A nanobody and its variants against an Lrp/AsnC family transcriptional regulator

The starting design was a 124-residue nanobody that set all three CDR loops against an Lrp/AsnC family transcriptional regulator.

The target sequence was: MRLAYVLINCDIGKETAVLEELRRTQGVVEAHLLYGVYDVIAKVVGSSDEELRTIVVERIRRIPGVRHTLTMPVVE

The starting binder was: EVQLVESGGGLVQPGGSLRLSCAASGFLFSLYAMSWVRQAPGKGLEWVAVIIQGGKFTDYVDSVKGRFTISRDNAKKSLYLQMNSLRAEDTAVYYCARVVVNLGYGSRFIFDVRGQGTLVTVSS

A model of the two together, with the target as the first chain:
């Protein structure tokens, strides 16, 4: 089991919509609004690094209002 | 198995240029945001630059903005730092690093340094 935190920058005014969509996205187990440069943080779980990448690229980045993301995989 | 190998350092006069490279292996390179950090003699690690996974966003410490350019080639699993207009204050060992979270130390993001670094000396 592989974990990652994903920082998400959103189009202005889309932060709440992106947050709600993240919470409905398979592989996203938590999502929260942030203060500062990034708008949202998501906790992502996958069976492998490849699945983590797929969740980010094919699911998170395709959410309307997502501008860019920074993935931080968890290390032990 | 995770390896990061830095190269391209050397001795250069003030105002000169160098291009650093980092060869990555043993992990899915395109999954990670990557960073350059440096350690000047007798000092701690200083963050220099970051690039996100797709390469479309970069950021730099103020002291190098306009002089340094970070880039990556995901097909070649390589990270680069073009350093122009070098100054004596840029003298340091430069390391490439993955941007990761370490749960064992308070759930902090950290720069995951694995290589020996490459020495950049800017001197007359």
């Amino acid at each position: 089991m592989r974990l990652a935190y994903v920082l998400i920058n959103c189009d202005i005014g889309k932060e709440t919509a992106v947050l709600e969509e993240l919470r409905r996205t398979q592989g996203v187990v938590e999502a929260h609004l942030l203060y500062g440069v990034y708008d949202v943080i998501a906790k992502v779980v996958g069976s492998s690094d490849e699945e983590l990448r797929t969740i980010v690229v094919e699911r998170i980045r395709r959410i309307p209002g997502v501008r860019h993301t920074l993935t931080m995989p968890v290390v032990e | 198995e995770v390896q990061l190998v830095e190269s391209g350092g050397g001795l250069v006069q003030p105002g000169g240029s160098l291009r650093l490279s980092c060869a990555a292996s043993g992990f899915l390179f395109s999954l990670y945001a990557m960073s350059w950090v440096r350690q000047a003699p007798g000092k701690g690690l200083e963050w220099v630059a970051v690039i996100i996974q797709g390469g479309k966003f970069t950021d730099y410490v103020d002291s190098v903005k306009g002089r340094f350019t970070i880039s990556r080639d995901n097909a070649k699993k390589s990270l680069y730092l073009q350093m122009n207009s070098l100054r004596a204050e840029d003298t340091a060992v430069y390391y490439c690093a993955r941007v990761v979270v370490n749960l064992g130390y308070g759930s902090r993001f950290i720069f995951d340094v694995r290589g020996q670094g490459t020495l950049v000396t800017v001197s007359s």

Numbering runs sequentially along each chain, without an antibody scheme. In CDR1, binder Leu28 and Leu31 leaned on the target helix carrying Asp49 and Arg53. CDR2 met a target strand around His68 to Thr71, and CDR3 followed it from Met72 to Val75. All structures and binding outcomes here were computed rather than measured. Each mutant was compared with the best design up to that point, the parent sequence.

We begin in CDR1 with L28V, which our model estimated to diminish binding. Binder Leu28 had rested against target Asp49, Glu50 and Arg53, whereas the mutant could not be placed reliably. Valine may be too short to reach along those side chains.

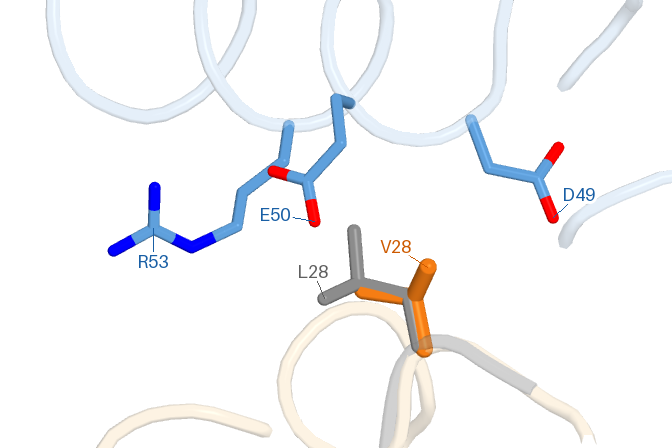
L28V is shown with the old side chain in gray, the new one in orange, and target Asp49, Glu50 and Arg53 in blue. In every panel, a dashed line is a polar contact in that particular model; the text goes by what most predictions agree on, which may be fewer bonds.

After L28T with S30G, predicted binding was worse than that of the parent sequence. Binder Leu28 had lain on the helix while Ser30 only grazed target Arg53, and no dependable pose emerged for the mutant. Losing leucine's nonpolar bulk is a plausible cause, though the replacements were not separated.

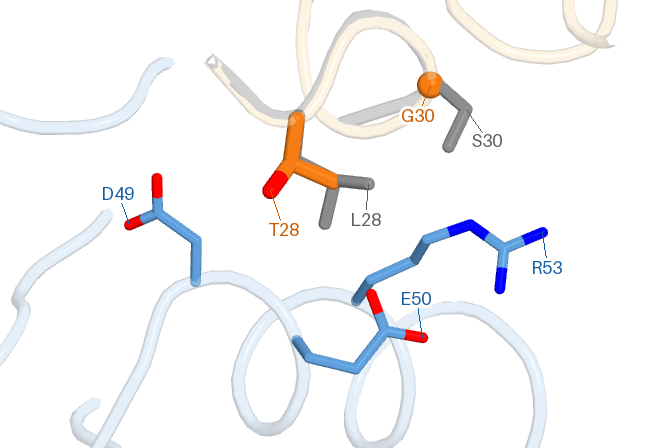
L28T and S30G appear beside target Asp49, Glu50 and Arg53.

Modelled affinity after I52S with F109V improved, and this mutant became the parent sequence. In CDR2, Ile52 had pressed on target His68 and Leu70, while serine merely brushed Thr69. In CDR3, valine kept phenylalanine's contact with target Met72. Binder Ala33 gained a backbone hydrogen bond with target Thr71, and binder Gln53 traded packing on Thr71 for new hydrogen bonds to Thr69 and Thr71. Smaller side chains may have let the loops settle against the strand, but neither replacement can be credited alone.

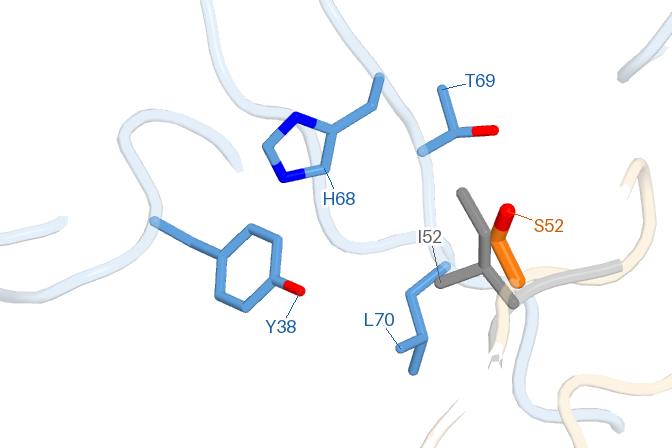
I52S is drawn with target Tyr38, His68, Thr69 and Leu70.

The combination of L28I and Q53V seemed to hurt predicted binding badly. It altered the helix contact at binder position 28 and removed the glutamine that hydrogen-bonded to target Thr69 and Thr71. Valine's side chain cannot make such bonds, but with the pose uncertain, that explanation remained an inference.

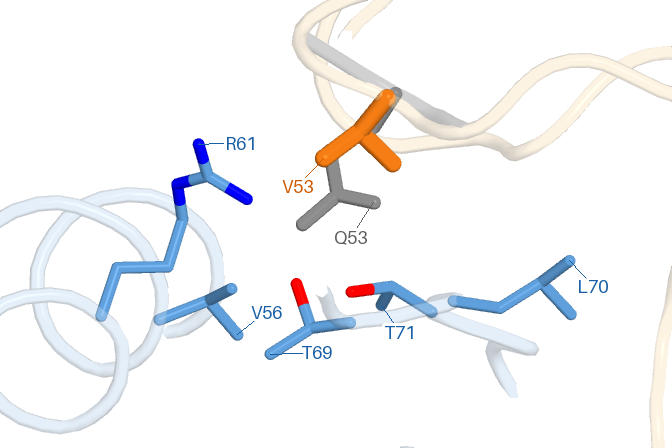
Q53V is laid onto the earlier design's pose, near target Thr69, Leu70 and Thr71.

Probably, by the model's estimate, L28T with N102D left the binder holding the target far less tightly. Binder Asn102, in CDR3, had only skimmed target Val75 and Glu76, and the mutant found no convincing placement. An aspartate near Glu76 could have added repulsion to the loss of Leu28.

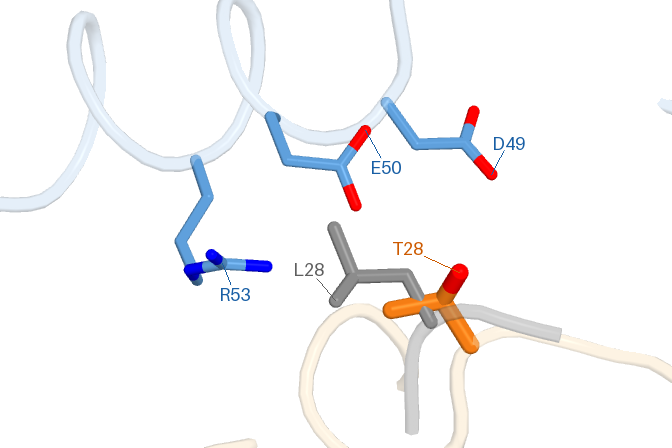
L28T is shown against target Asp49, Glu50 and Arg53.

The K56E mutant performed far better than the parent sequence in the predictions and was carried forward. Binder Lys56, in CDR2, had hardly touched target Arg61, whereas glutamate lay against it and formed a salt bridge. Exchanging a like charge for an opposite one likely explains the gain.

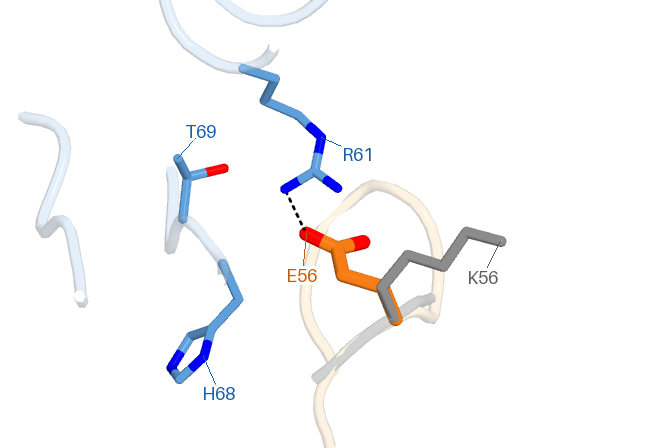
K56E appears with target Arg61, His68 and Thr69.

Our model estimated that F57T with V101F greatly diminished binding. Binder position 57 went from packing against target His68 to hydrogen-bonding with it, while Phe101 kept valine's contacts with target Tyr5, Met72 and Val74 and its backbone bonds. However, binder Ala33 lost its bond to target Thr71, and binder Glu56 its packing on Arg61. Either replacement might have shifted the binder's seating.

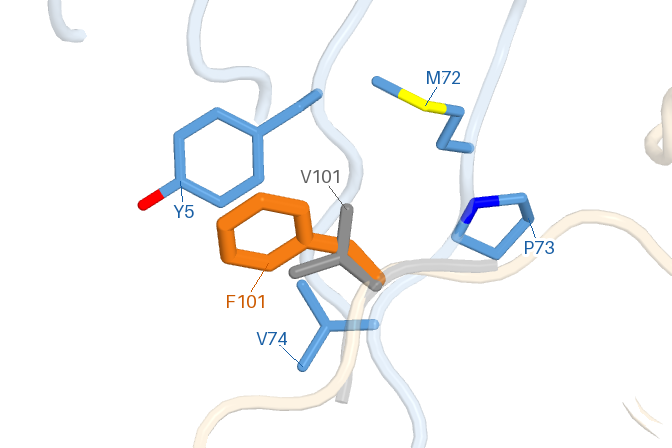
V101F is drawn among target Tyr5, Met72, Pro73 and Val74.

After L31Y, computed binding was far worse than that of the parent sequence. Binder Leu31 had nestled between helix and strand, touching target Asp49, Leu52, Arg53, Thr71 and Pro73. The mutant had no trustworthy pose, perhaps because tyrosine was too large for that hollow.

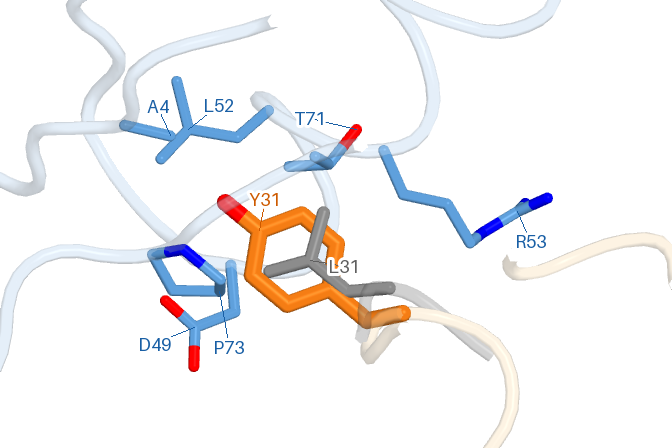
L31Y is shown with target Asp49, Leu52, Arg53, Thr71 and Pro73.

Predicted affinity after A33Q was sharply reduced. Binder Ala33 had sat against target Leu70, with its backbone bonded to Thr71. The model could not settle on a complex for glutamine, suggesting that such a close approach left little room for a long side chain.

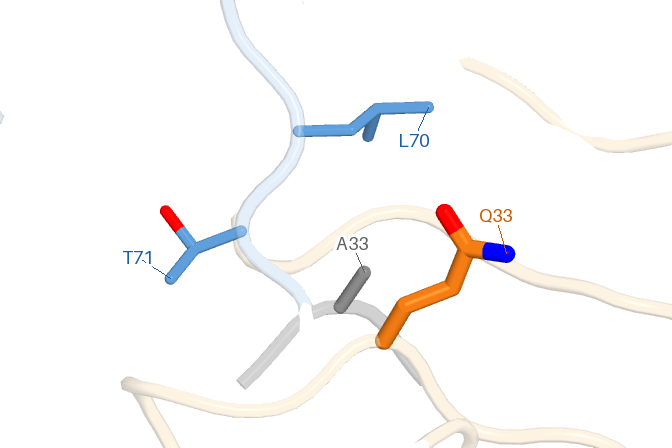
A33Q appears beside target Leu70 and Thr71.

The Y32P replacement seemed to help predicted binding, and it entered the parent sequence. Proline kept tyrosine's contact with target Pro73, while binder Gln53 gained contact with target Val56 and lost its hydrogen bond to Thr69. Proline may have stiffened CDR1, but the contacts did not clearly explain the gain.

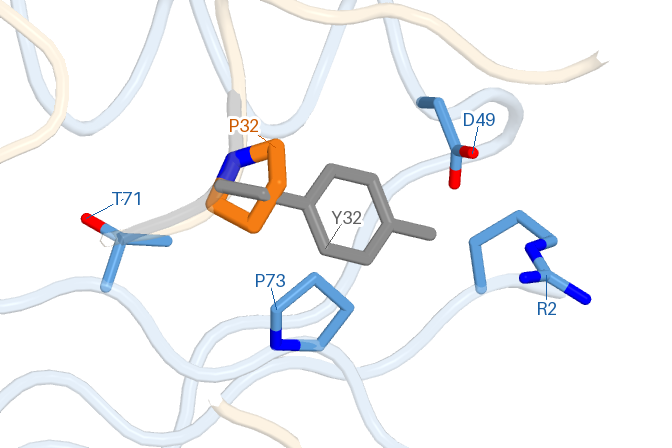
Y32P is drawn with target Arg2, Asp49, Thr71 and Pro73.

By the model's reckoning, G104R probably left the binder holding about as tightly, and it was not kept. Glycine at this CDR3 position had made no lasting contact, while arginine reached target Glu76. Despite the opposite charges, no salt bridge appeared.

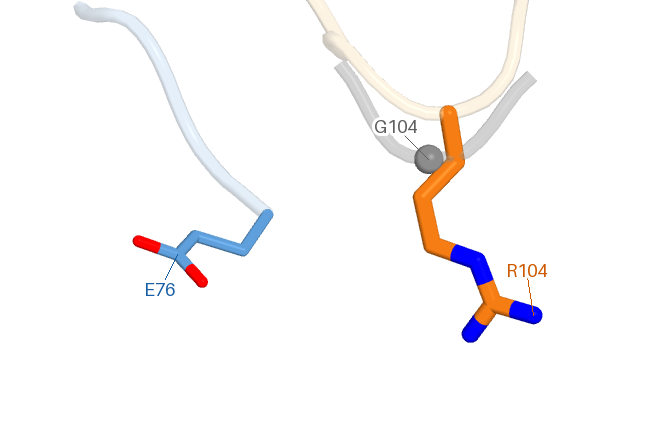
G104R is shown next to target Glu76.

The S52K mutant was predicted to perform far worse than the parent sequence. Binder Ser52 had lightly touched target Thr69 and Leu70, whereas lysine brought a positive charge near target Arg61. Binder Gln53 regained its bond to Thr69 but lost a bond to Thr71 and its Val56 contact, and binder Glu56 stopped packing against Arg61. Crowding, repulsion or both could be responsible.

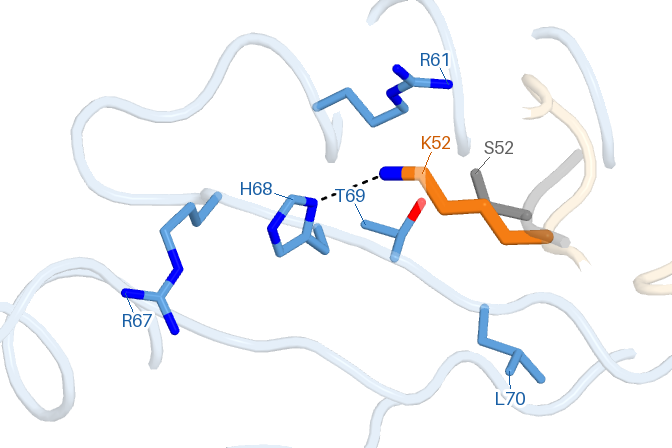
S52K appears with target Arg61, His68, Thr69 and Leu70.

Our model estimated that S30G with S52K greatly diminished binding. Glycine gave up the hydrogen bond from binder Ser30 to target Arg53, and Lys52 this time just grazed target His68, Thr69 and Leu70. Packing on target Val56 and Arg61 was again lost. S52K alone had sufficed for a large loss, and since no close approach to Arg61 appeared here, its bulk may matter more consistently than its charge.

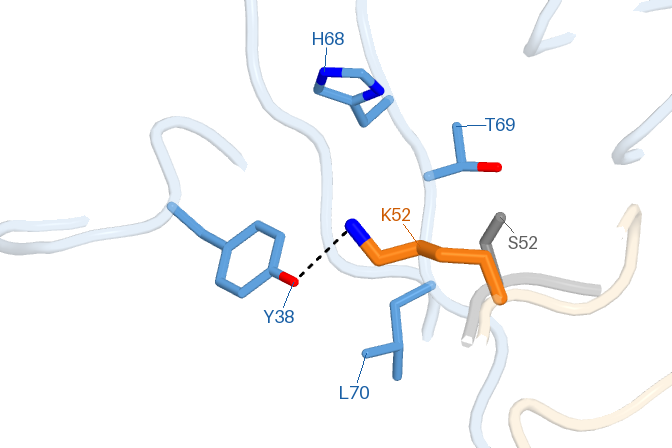
S52K is drawn beside target Tyr38, His68, Thr69 and Leu70.

After N102Y, expected binding was on par with that of the parent sequence, which stayed unchanged. Tyrosine rested on target Glu76, where asparagine had only brushed Val75 and Glu76. Extra contact at this edge apparently counted for little.

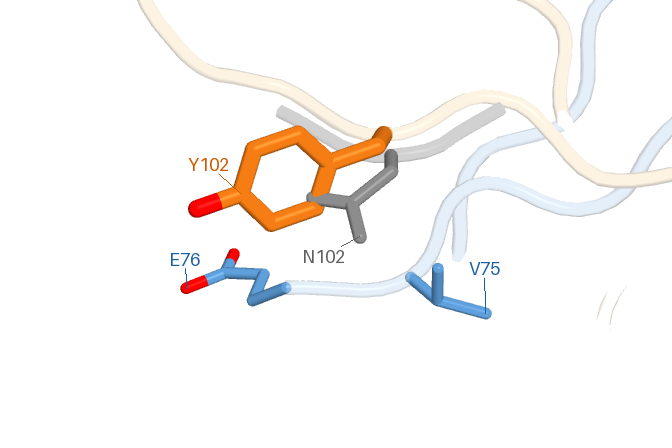
N102Y is shown with target Val75 and Glu76.

Computed affinity after P32Y with Q53D improved, and both were carried forward. The restored binder Tyr32 kept the contact with target Pro73 and hydrogen-bonded to Arg2. Binder Gln53 had touched target Val56 and bonded to Thr71; aspartate bonded to both the side chain and backbone of Thr71 and formed a salt bridge with Arg61, which binder Glu56 released. Binder Ser52 and Phe57 gained packing on target Leu70 and Tyr38, respectively. Since proline had earlier outranked tyrosine, Asp53 is a tempting explanation, but it was never tested alone.

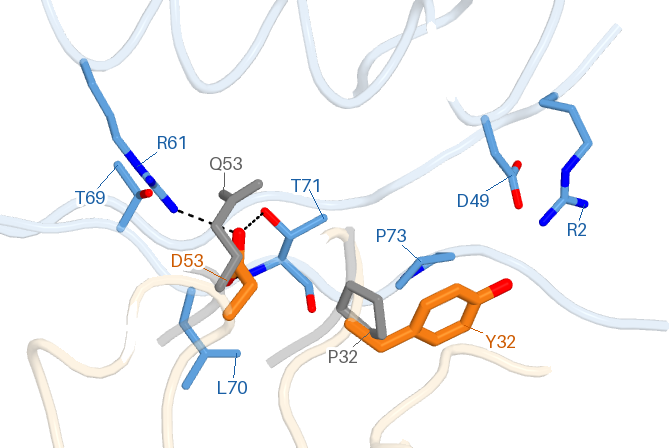
Q53D and P32Y appear with target Arg2, Arg61, Thr71 and Pro73.

The L28H replacement seemed to hurt modelled binding. Histidine kept leucine's contacts with target Asp49 and Arg53, but exchanged packing on Glu50 for a hydrogen bond. That exposed bond, competing with water, may have been worth less than leucine's fit.

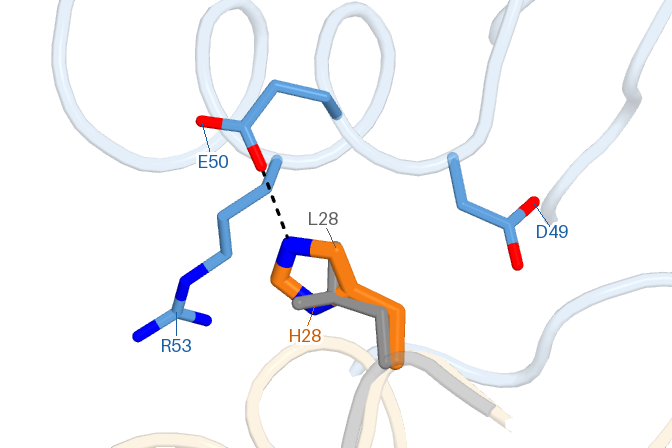
L28H is drawn against target Asp49, Glu50 and Arg53.

Probably, going by the predictions, L31K with F57M left the binder attached far less tightly. Binder Leu31 had filled the hollow between helix and strand, and Phe57 had covered target Val37, Tyr38 and His68. The mutant's position was unresolved. Burying a charge near target Arg53 and losing an aromatic ring could each have contributed.

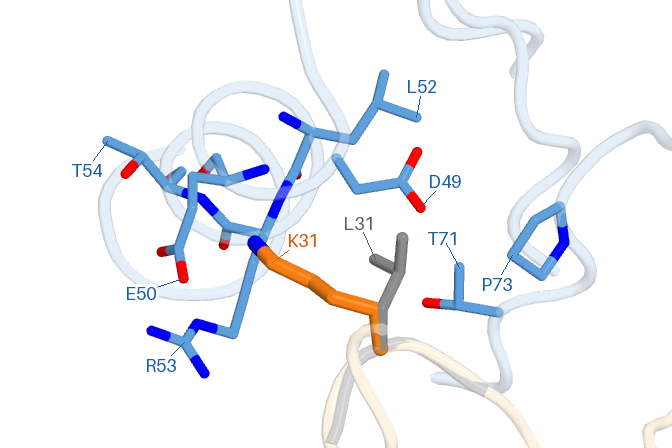
L31K is laid onto the earlier design's pose, among target Asp49, Leu52, Arg53, Thr71 and Pro73.

The G54L mutant performed on par with the parent sequence in the model and was not kept. Leucine in CDR2 leaned on target Arg61, which glycine had scarcely reached, and that arginine's salt bridge passed from binder Asp53 back to Glu56. The exchanges may simply have balanced out.

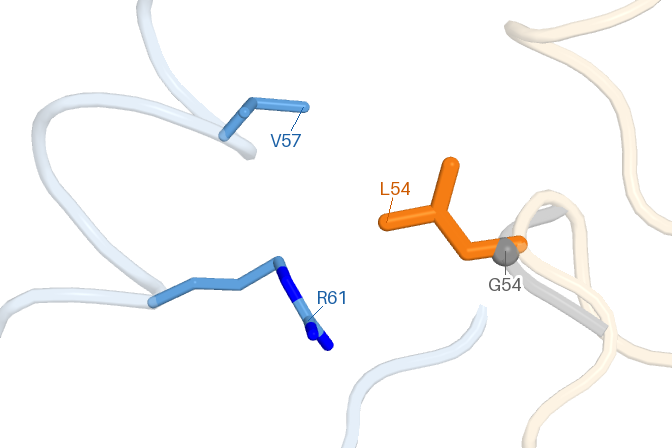
G54L is shown beside target Val57 and Arg61.

The best design overall was therefore the one produced by P32Y with Q53D. It differed from the start by I52S, Q53D, K56E and F109V, and was predicted to bind far better, with a confidently modelled interface.

Its sequence was: EVQLVESGGGLVQPGGSLRLSCAASGFLFSLYAMSWVRQAPGKGLEWVAVISDGGEFTDYVDSVKGRFTISRDNAKKSLYLQMNSLRAEDTAVYYCARVVVNLGYGSRVIFDVRGQGTLVTVSS

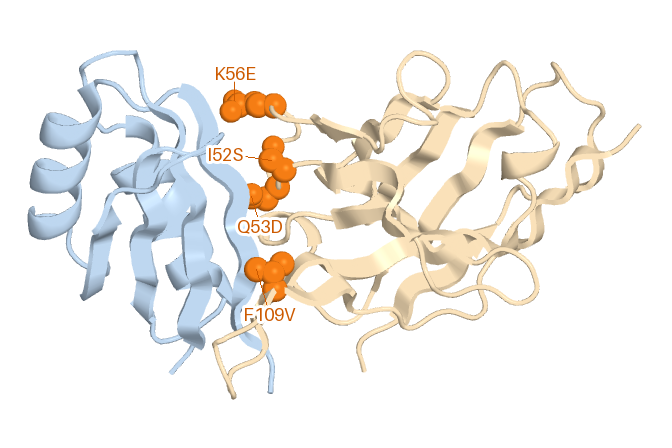
The whole final complex is shown with the target in pale blue, the binder in pale orange, and side chains that differ from the start as orange spheres.

What did this target want from a binder? The predictions favored leucines at binder positions 28 and 31 against the helix, and small residues at 33 and 52, where the loops approached the strand. They favored negative charge in CDR2 facing target Arg61, most clearly Glu56, with Asp53 also bonding to target Thr71 in the best design. There, binder Tyr32 and Phe57 supplied aromatic contacts, while Val99, Val100, Val101, Leu103 and Val109 covered target Met72 to Val75, although their separate contributions were not tested.

The predictions disfavored shorter or polar residues at binder position 28, tyrosine at 31, glutamine at 33, and lysine at 52 or 56. Added bulk at 54, 102 or 104 made new contacts without a predicted benefit, so close fit and complementary charge appeared to matter more than simply touching more of the target.